Scientist: How does a binder grip a site where aromatic rings lie among charges of both signs? That is the problem posed by CwlV, an N-acetylmuramoyl-L-alanine amidase from Paenibacillaceae.

The target sequence is: MKVVVIDAGHGAKDSGAVGISRKNYEKTFNLAMALKVESILKQNPKLEVVLTRSDDTFLELKQRVKVAENLKANVFVSIHANSSGSSASNGTETYYQRSASKAFANVMHKYFAPATGLTDRGIRYGNFHVIRETTMPAVLLEVGYLSNAKEEATLFDEDFQNRVAQGIADGITEYLDVK

The starting 73-residue minibinder is: MTPEEVRERLRSARTYPEAREAFRLGVDFFREAAGGDDDAGNEAFDRFLAENGISVAAFDREEFERRRAAEAQ

The two are predicted to dock like this:
């Protein structure tokens, strides 16, 4: 049995990035994605899937880490959407921090990035708390830019979310070798 | 770009997007300085942050916003 922790970034009082339309919040996108990935992965009897949050609640960064550490999770995936001061910024990024997570980041990006169909901004080094302080392979996914009007619309499209959730699930199942 | 310019951009960032961009530029700079060796560059950048008293927690959105709120009091 492999344990997967999926972390929907932000929540409750912490909206995350606000879409350029001022109607869509990062926290909402992150949760929708986490729930869709969970729904796909739960069909695999070799996996136990745990979300750090499954509703609109706030967790401190250290609490998100603690969920994964207490469960001795085999992988950790944090889901986010990006924002920039420039409305033209666009595309998909996969972040790792610890060198031990590079292999997982490579496999994840292989499935995740093509599933978005957005500009592939590559695998990147990012010193984010939740992927720095976890001890298992961990990645943080920036699916697209809420500061970009076209990408805001794309990120909140149901078919897009379903497709990307499948890509994320595929990356996880391949890395863990549990197809 | 120079190490001093990287430090100034990291320290002068006032919004989270500015901090993220400064972080990205720092990673790129130290990787280039390491001849394209990603691991060596990443380690050099992390050491640079520590030597300059720049908390990596300042570059998470949640941590950045909490720090900014505390400084306003």
């Amino acid at each position: 049995m492999k344990v997967v922790v999926i972390d929907a970034g932000h929540g409750a009082k912490d909206s995350g990035a606000v879409g350029i339309s001022r109607k869509n919040y990062e926290k909402t996108f992150n949760l929708a994605m986490a729930l869709k990935v969970e729904s796909i992965l739960k069909q695999n009897p070799k996996l136990e899937v745990v979300l750090t949050r499954s509703d609109d609640t706030f967790l401190e960064l250290k609490q998100r880490v603690k969920v994964a550490e207490n469960l001795k999770a085999n992988v950790f995936v944090s889901i986010h959407a990006n924002s920039s001061g420039s409305s033209a910024s666009n595309g998909t990024e996969t972040y790792y921090q610890r060198s031990a997570s590079k292999a997982f980041a490579n496999v994840m990006h292989k499935y995740f990035a093509p599933a978005t169909g957005l500009t592939d901004r590559g695998i990147r080094y990012g010193n984010f708390h939740v992927i720095r302080e976890t001890t298992m392979p961990a990645v943080l996914l920036e699916v697209g830019y809420l500061s970009n009007a076209k990408e805001e619309a794309t990120l909140f499209d149901e078919d897009f979310q379903n497709r990307v959730a499948q890509g994320i699930a595929d990356g996880i199942t391949e890395y863990l070798d549990v197809k | 770009m120079t190490p001093e310019e990287v430090r100034e951009r990291l320290r002068s960032a006032r919004t989270y997007p500015e901090a993220r961009e400064a972080f990205r530029l720092g990673v790129d700079f130290f990787r280039e300085a390491a001849g394209g060796d990603d691991d060596a560059g990443n380690e050099a950048f992390d050491r640079f942050l520590a030597e300059n008293g720049i908390s990596v927690a300042a570059f998470d959105r949640e941590e950045f916003e909490r720090r900014r709120a505390a400084e306003a009091q």

Colleague: Every structure here is predicted, and every binding verdict is computed from those structures, not measured. Initially, the binder's second and third helices cover target Tyr125 and its surroundings, while a later loop runs from target Asn127 toward Leu61.

Scientist: Frankly, is the binder loop mutation E62Q bad news for binding?

Colleague: Yes, predicted binding suffers. Binder Glu62 sits against target His10 and Leu61 and forms a salt bridge with Arg64, despite the nearby Asp14. Glutamine gives up that charge, but the candidate has no reliable pose to show the consequences. Glu62 stays.

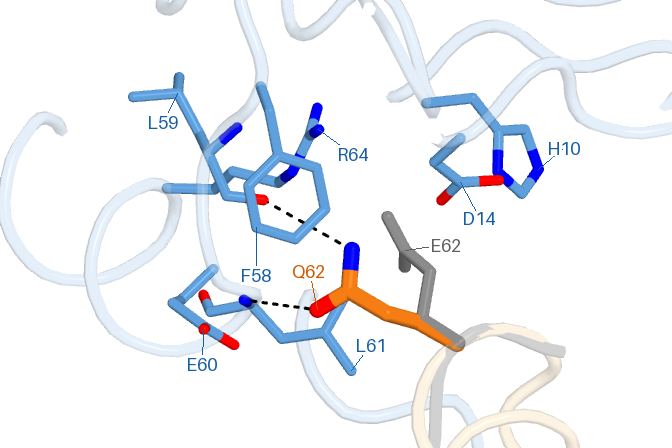
E62Q near target His10, Leu61 and Arg64, with the old side chain gray, the new one orange and target residues blue. Here and below, any dashes link polar atoms that lie close in one sampled model; a bond that most other predictions lack is treated as absent in the text.

Scientist: With V27I and E62D, is binding tightened or loosened?

Colleague: Greatly loosened, by the look of the prediction. Binder Val27, in the second helix, rests on target Tyr125. Isoleucine adds bulk there, while aspartate shortens the loop's acidic side chain. The placement is uncertain and either could be responsible, so neither is kept.

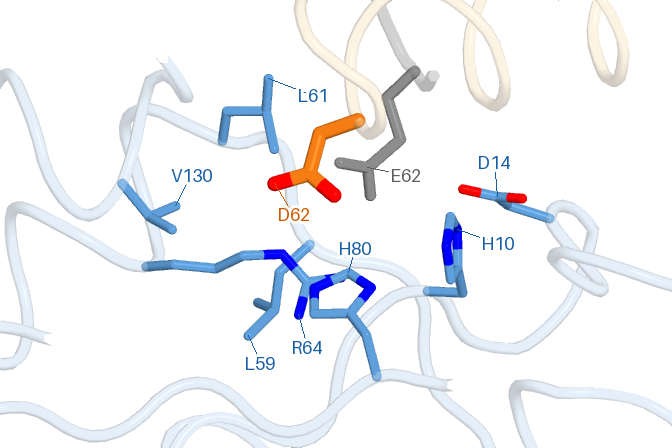
E62D, with the variant laid onto the earlier pose, near target His10, Leu61 and Arg64.

Scientist: What happens if we go with R31E in the second helix?

Colleague: Predicted binding improves. Binder Arg31 hydrogen-bonds to target Tyr96, whereas Glu31 has no lasting partner. However, binder Asp38 gains a salt bridge with target Lys102, so a more acidic surface may suit this region. This becomes the best design so far.

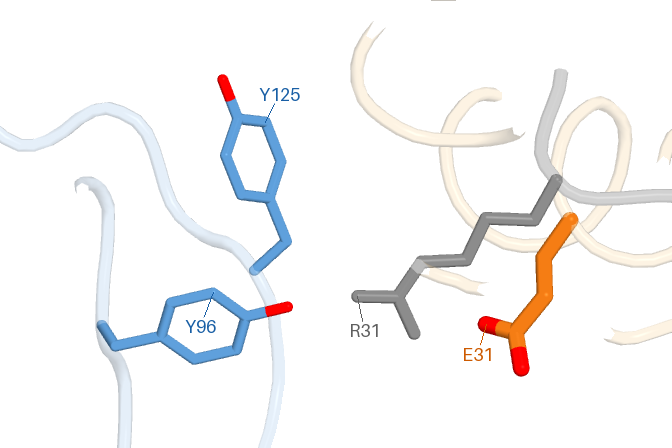
R31E beside target Tyr96 and Tyr125.

Scientist: Rate R24S with D38Y as positive, negative or null for affinity.

Colleague: Strongly negative, the prediction says. Binder Arg24, on the second helix, now pairs with target Glu93, though close to Arg121 and Arg124. Binder Asp38, on the third, pairs with target Lys102. Removing both charges plausibly costs both bridges, but no dependable pose emerges. Both mutations are dropped.

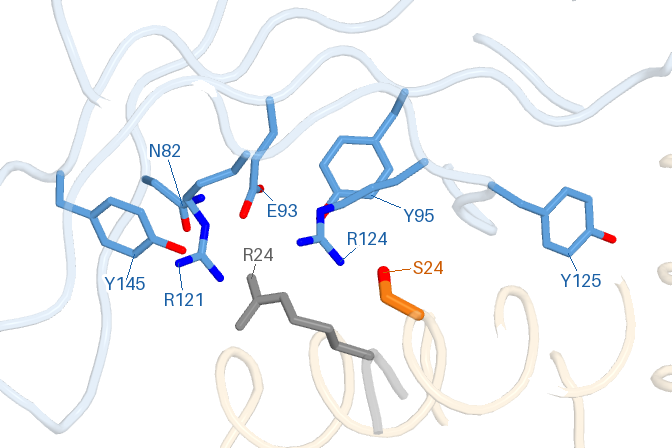
R24S near target Glu93, Arg121 and Arg124.

Scientist: Would R61D in the loop disrupt binding?

Colleague: No, it enhances modelled binding, and it carries forward. Binder Arg61 has no stable contact, and Asp61 lies near target Asp14, a like charge that hardly explains a gain. The benefit may be indirect. Binder Val56 gains a backbone hydrogen bond to target Asn127, and binder Asp60 trades contacts with target Phe128 and the His129 backbone for a salt bridge with Arg132. Binder Glu62 also escapes target Asp14.

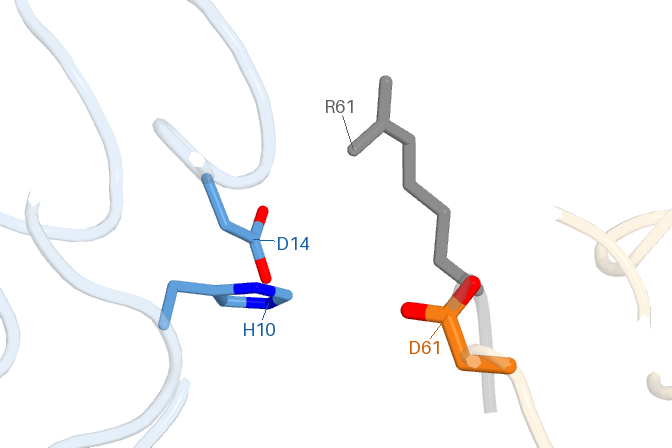
R61D near target His10 and Asp14.

Scientist: Is the F23L and V27T candidate an upgrade or a downgrade?

Colleague: A large predicted downgrade. On the second helix, binder Phe23 lies across target Tyr125, Gly126 and Asn127, with binder Val27 alongside. Leucine removes a flat ring and threonine adds polarity, which may spoil that packing, though the new arrangement is unresolved. Neither stays.

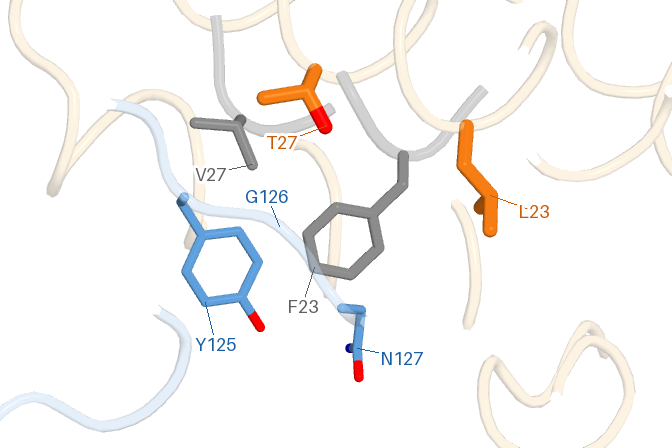
F23L and V27T beside target Tyr125, Gly126 and Asn127.

Scientist: Is E62Q bad news now, with Glu31 and Asp61 in the binder?

Colleague: Yes, computed binding suffers badly. Here binder Glu62 touches target Glu60 and Leu61 and hydrogen-bonds to the latter's backbone. Glutamine keeps the Leu61 contacts and reaches target Phe58 and the Leu59 backbone, which looks attractive. But binder Asp60 loses its bridge to target Arg132, possibly outweighing the gains. The mutation is set aside.

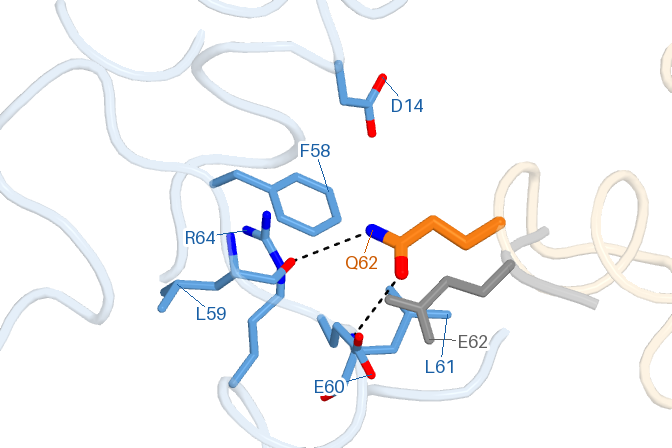
E62Q among target Phe58, Leu59, Glu60 and Leu61.

Scientist: Does V27T alone tighten or loosen binding?

Colleague: It loosens it sharply in the prediction, so the binder keeps Val27. Both side chains lean on target Tyr125 and are similar in size. Swapping a methyl for a hydroxyl probably makes the residue costlier to bury against that ring.

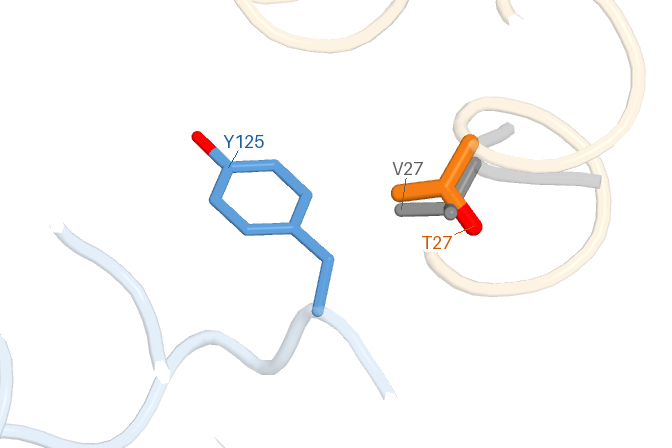
V27T against target Tyr125.

Scientist: What happens to binding with S55D and E62Q together?

Colleague: It is predicted to improve, making this the best design so far. Binder Gln62 adds a hydrogen bond to the target's Leu59 backbone and touches Glu60 without repelling it. Binder loop position 55 has no settled contact as serine or aspartate. Yet S55D is all that separates this candidate from the last E62Q attempt, so it matters here in a way the contacts don't explain.

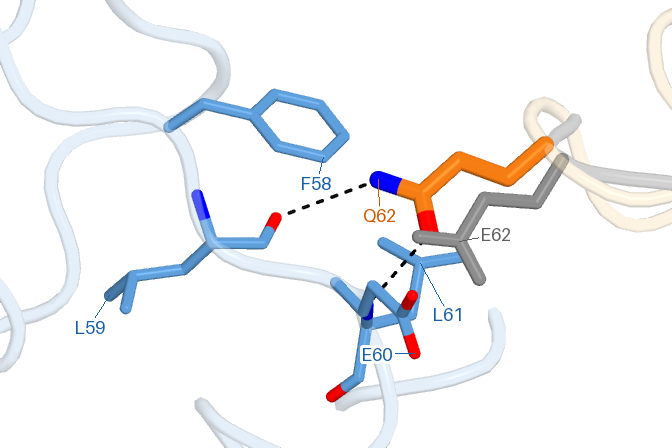
E62Q beside target Phe58, Leu59, Glu60 and Leu61.

Scientist: Would you rate D39E with A57H positive, negative or null?

Colleague: Positive for expected affinity, and both carry forward. In the binder loop, Ala57 only grazes target Arg132, whereas His57 rests against it and hydrogen-bonds to target Glu133. Binder Gln62 also picks up target Phe58. In the third helix, Asp39's bridge to target Lys102 dwindles to a faint touch with Glu39. Histidine's contacts look useful, but neither mutation appears alone.

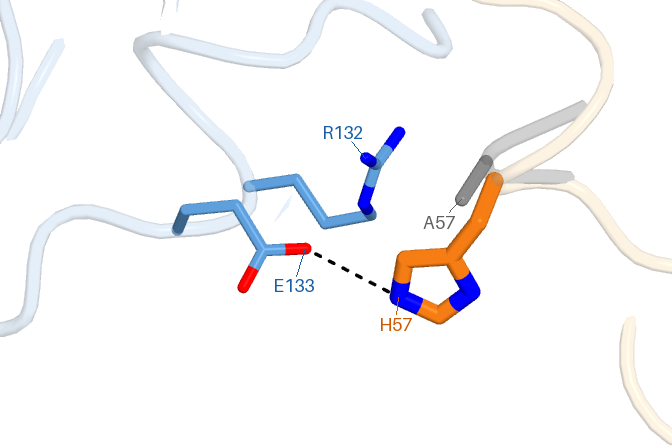
A57H beside target Arg132 and Glu133.

Scientist: Would F59E with D61I, both in the loop, disrupt binding?

Colleague: Yes, modelled binding is severely disrupted. Binder Phe59 only brushes target Asn127, while Glu59 contacts target Phe128 and His129. Binder Ile61 skims target Gly16 and Ala17. Meanwhile, binder His57 loses both partners and Asp60 loses its hydrogen bond to target His129. The new contacts may displace better ones, and the candidate is dropped.

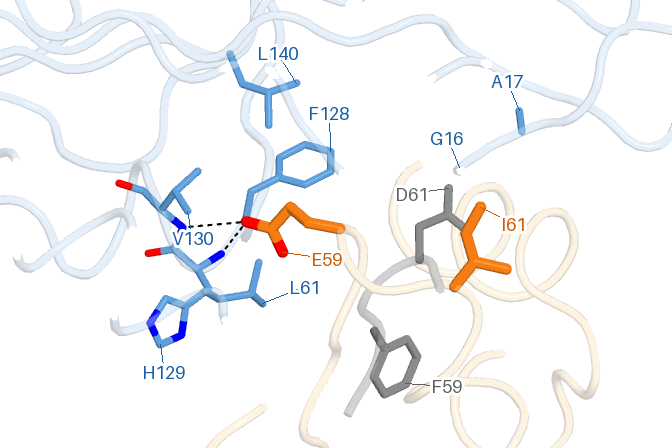
F59E and D61I, with the old binder laid onto the new pose, near target Gly16, Ala17, Phe128 and His129.

Scientist: E39K with D61S: upgrade or downgrade?

Colleague: A steep downgrade in predicted binding, so neither is kept. Binder Lys39 would put a positive charge near target Lys102, while Ser61 removes the acid near target Asp14. Repulsion between the lysines is conceivable, but there is no trustworthy pose to support it.

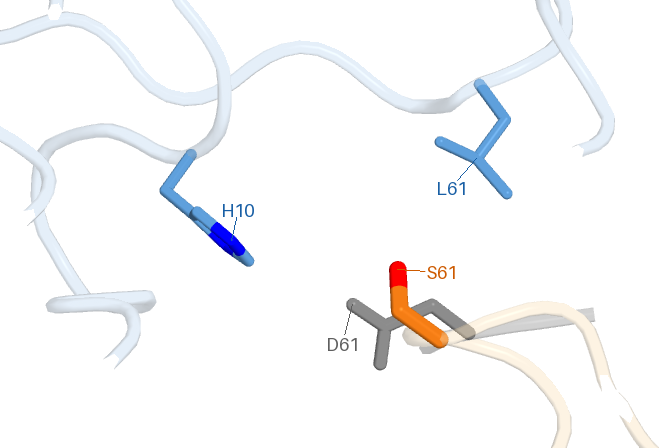
D61S near target His10 and Leu61.

Scientist: Is going back with Q62E bad news?

Colleague: Yes, predicted binding suffers, and the binder keeps Gln62. Glutamate loses the contacts with target Phe58 and the Leu59 backbone and restores a like charge beside target Glu60. That may matter here, but glutamate wins in earlier backgrounds, so the preference seems to depend on the rest of the binder.

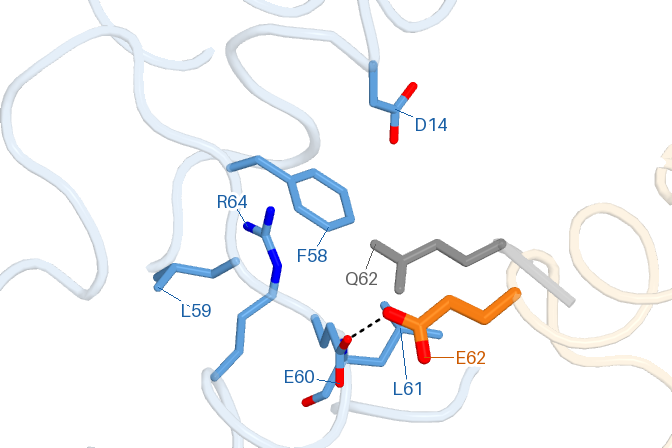
Q62E among target Phe58, Leu59, Glu60 and Leu61.

Scientist: With F23W and D61V, is binding tightened or loosened?

Colleague: Much loosened, as computed. Binder Trp23 keeps phenylalanine's packing partners and adds a hydrogen bond to the target's Tyr125 backbone. Binder Val61 scarcely reaches target Leu61, and binder Val56 stops packing against target Asn127. The larger ring or the missing aspartate could be unsettling the loop. Neither mutation stays.

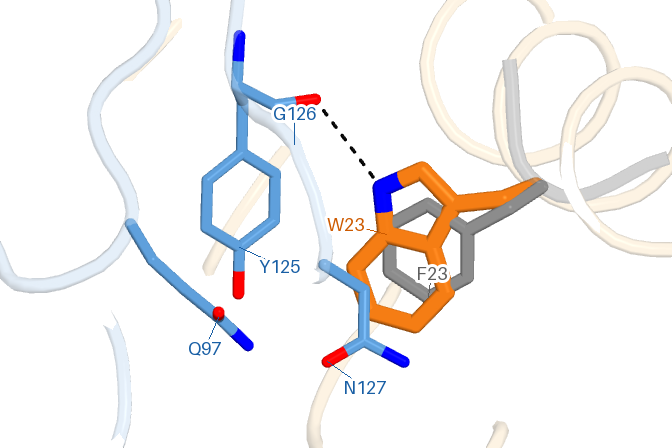
F23W beside target Tyr125, Gly126 and Asn127.

Scientist: What happens if we take V56A and F59L in the loop?

Colleague: Predicted binding gets much weaker. Binder Ala56 still touches target Asn127 but lacks Val56's backbone hydrogen bond, while binder Leu59 settles onto target Gly126, Asn127 and Phe128. Binder Phe23 loses target Gly126, and binder His57 loses target Glu133. The loop seems to shift at its neighbors' expense, so both are rejected.

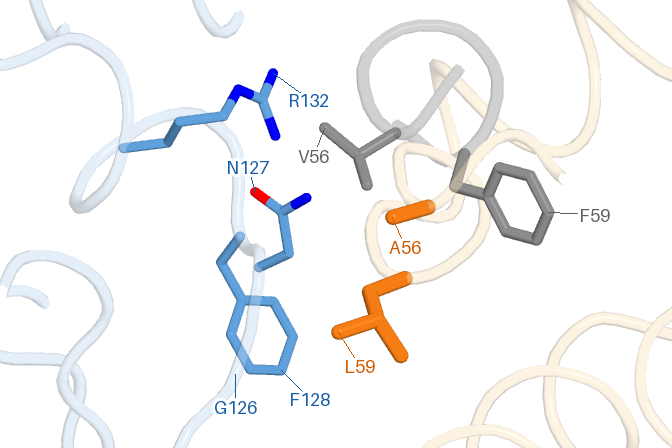
V56A and F59L near target Gly126, Asn127, Phe128 and Arg132.

Scientist: Which design is best overall?

Colleague: The one carrying R31E, D39E, S55D, A57H, R61D and E62Q. Its interface is confidently modelled, and its predicted binding is far better than the starting design's.

Its sequence is: MTPEEVRERLRSARTYPEAREAFRLGVDFFEEAAGGDDEAGNEAFDRFLAENGIDVHAFDDQEFERRRAAEAQ

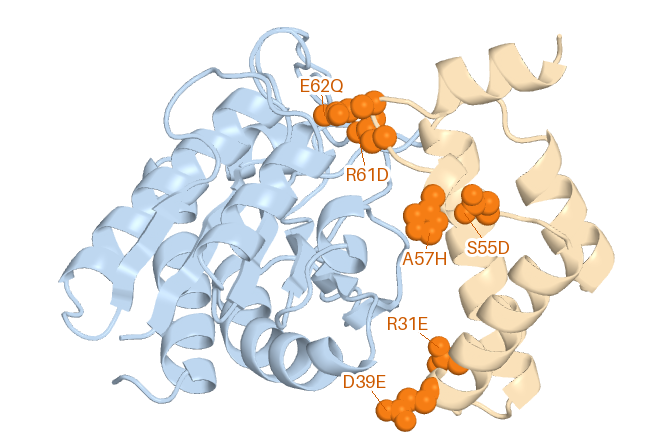
The final complex, with the target pale blue, the binder pale orange and side chains that differ from the start as orange spheres.

Scientist: So what does this target want from a binder?

Colleague: The predictions favor nonpolar packing around target Tyr125, supplied by binder Phe23 and Val27, with the clearest evidence for valine. Polar contacts surround it: binder Asn42 and Asp46 hydrogen-bond to target Tyr96 and Tyr125, and binder Arg20 and Asp38 form salt bridges with target Glu142 and Lys102, respectively. None of those four is varied alone.

In the binder loop, they favor Val56 against target Asn127, His57 and an acidic Asp60 around target Arg132, and a neutral Gln62 along the target's Leu59 to Leu61 backbone, provided binder Asp55 is present. Acids also beat arginine at binder positions 31 and 61, despite having no attractive partner themselves.

They disfavor a hydroxyl at binder position 27 and, with less certain blame, paired mutations that strip out both the Arg24 and Asp38 bridges or replace the binder's Phe23, Phe59 or Asp61. Several candidates gain contacts at the mutated residue and still lose predicted affinity, so judge each mutation across the whole interface.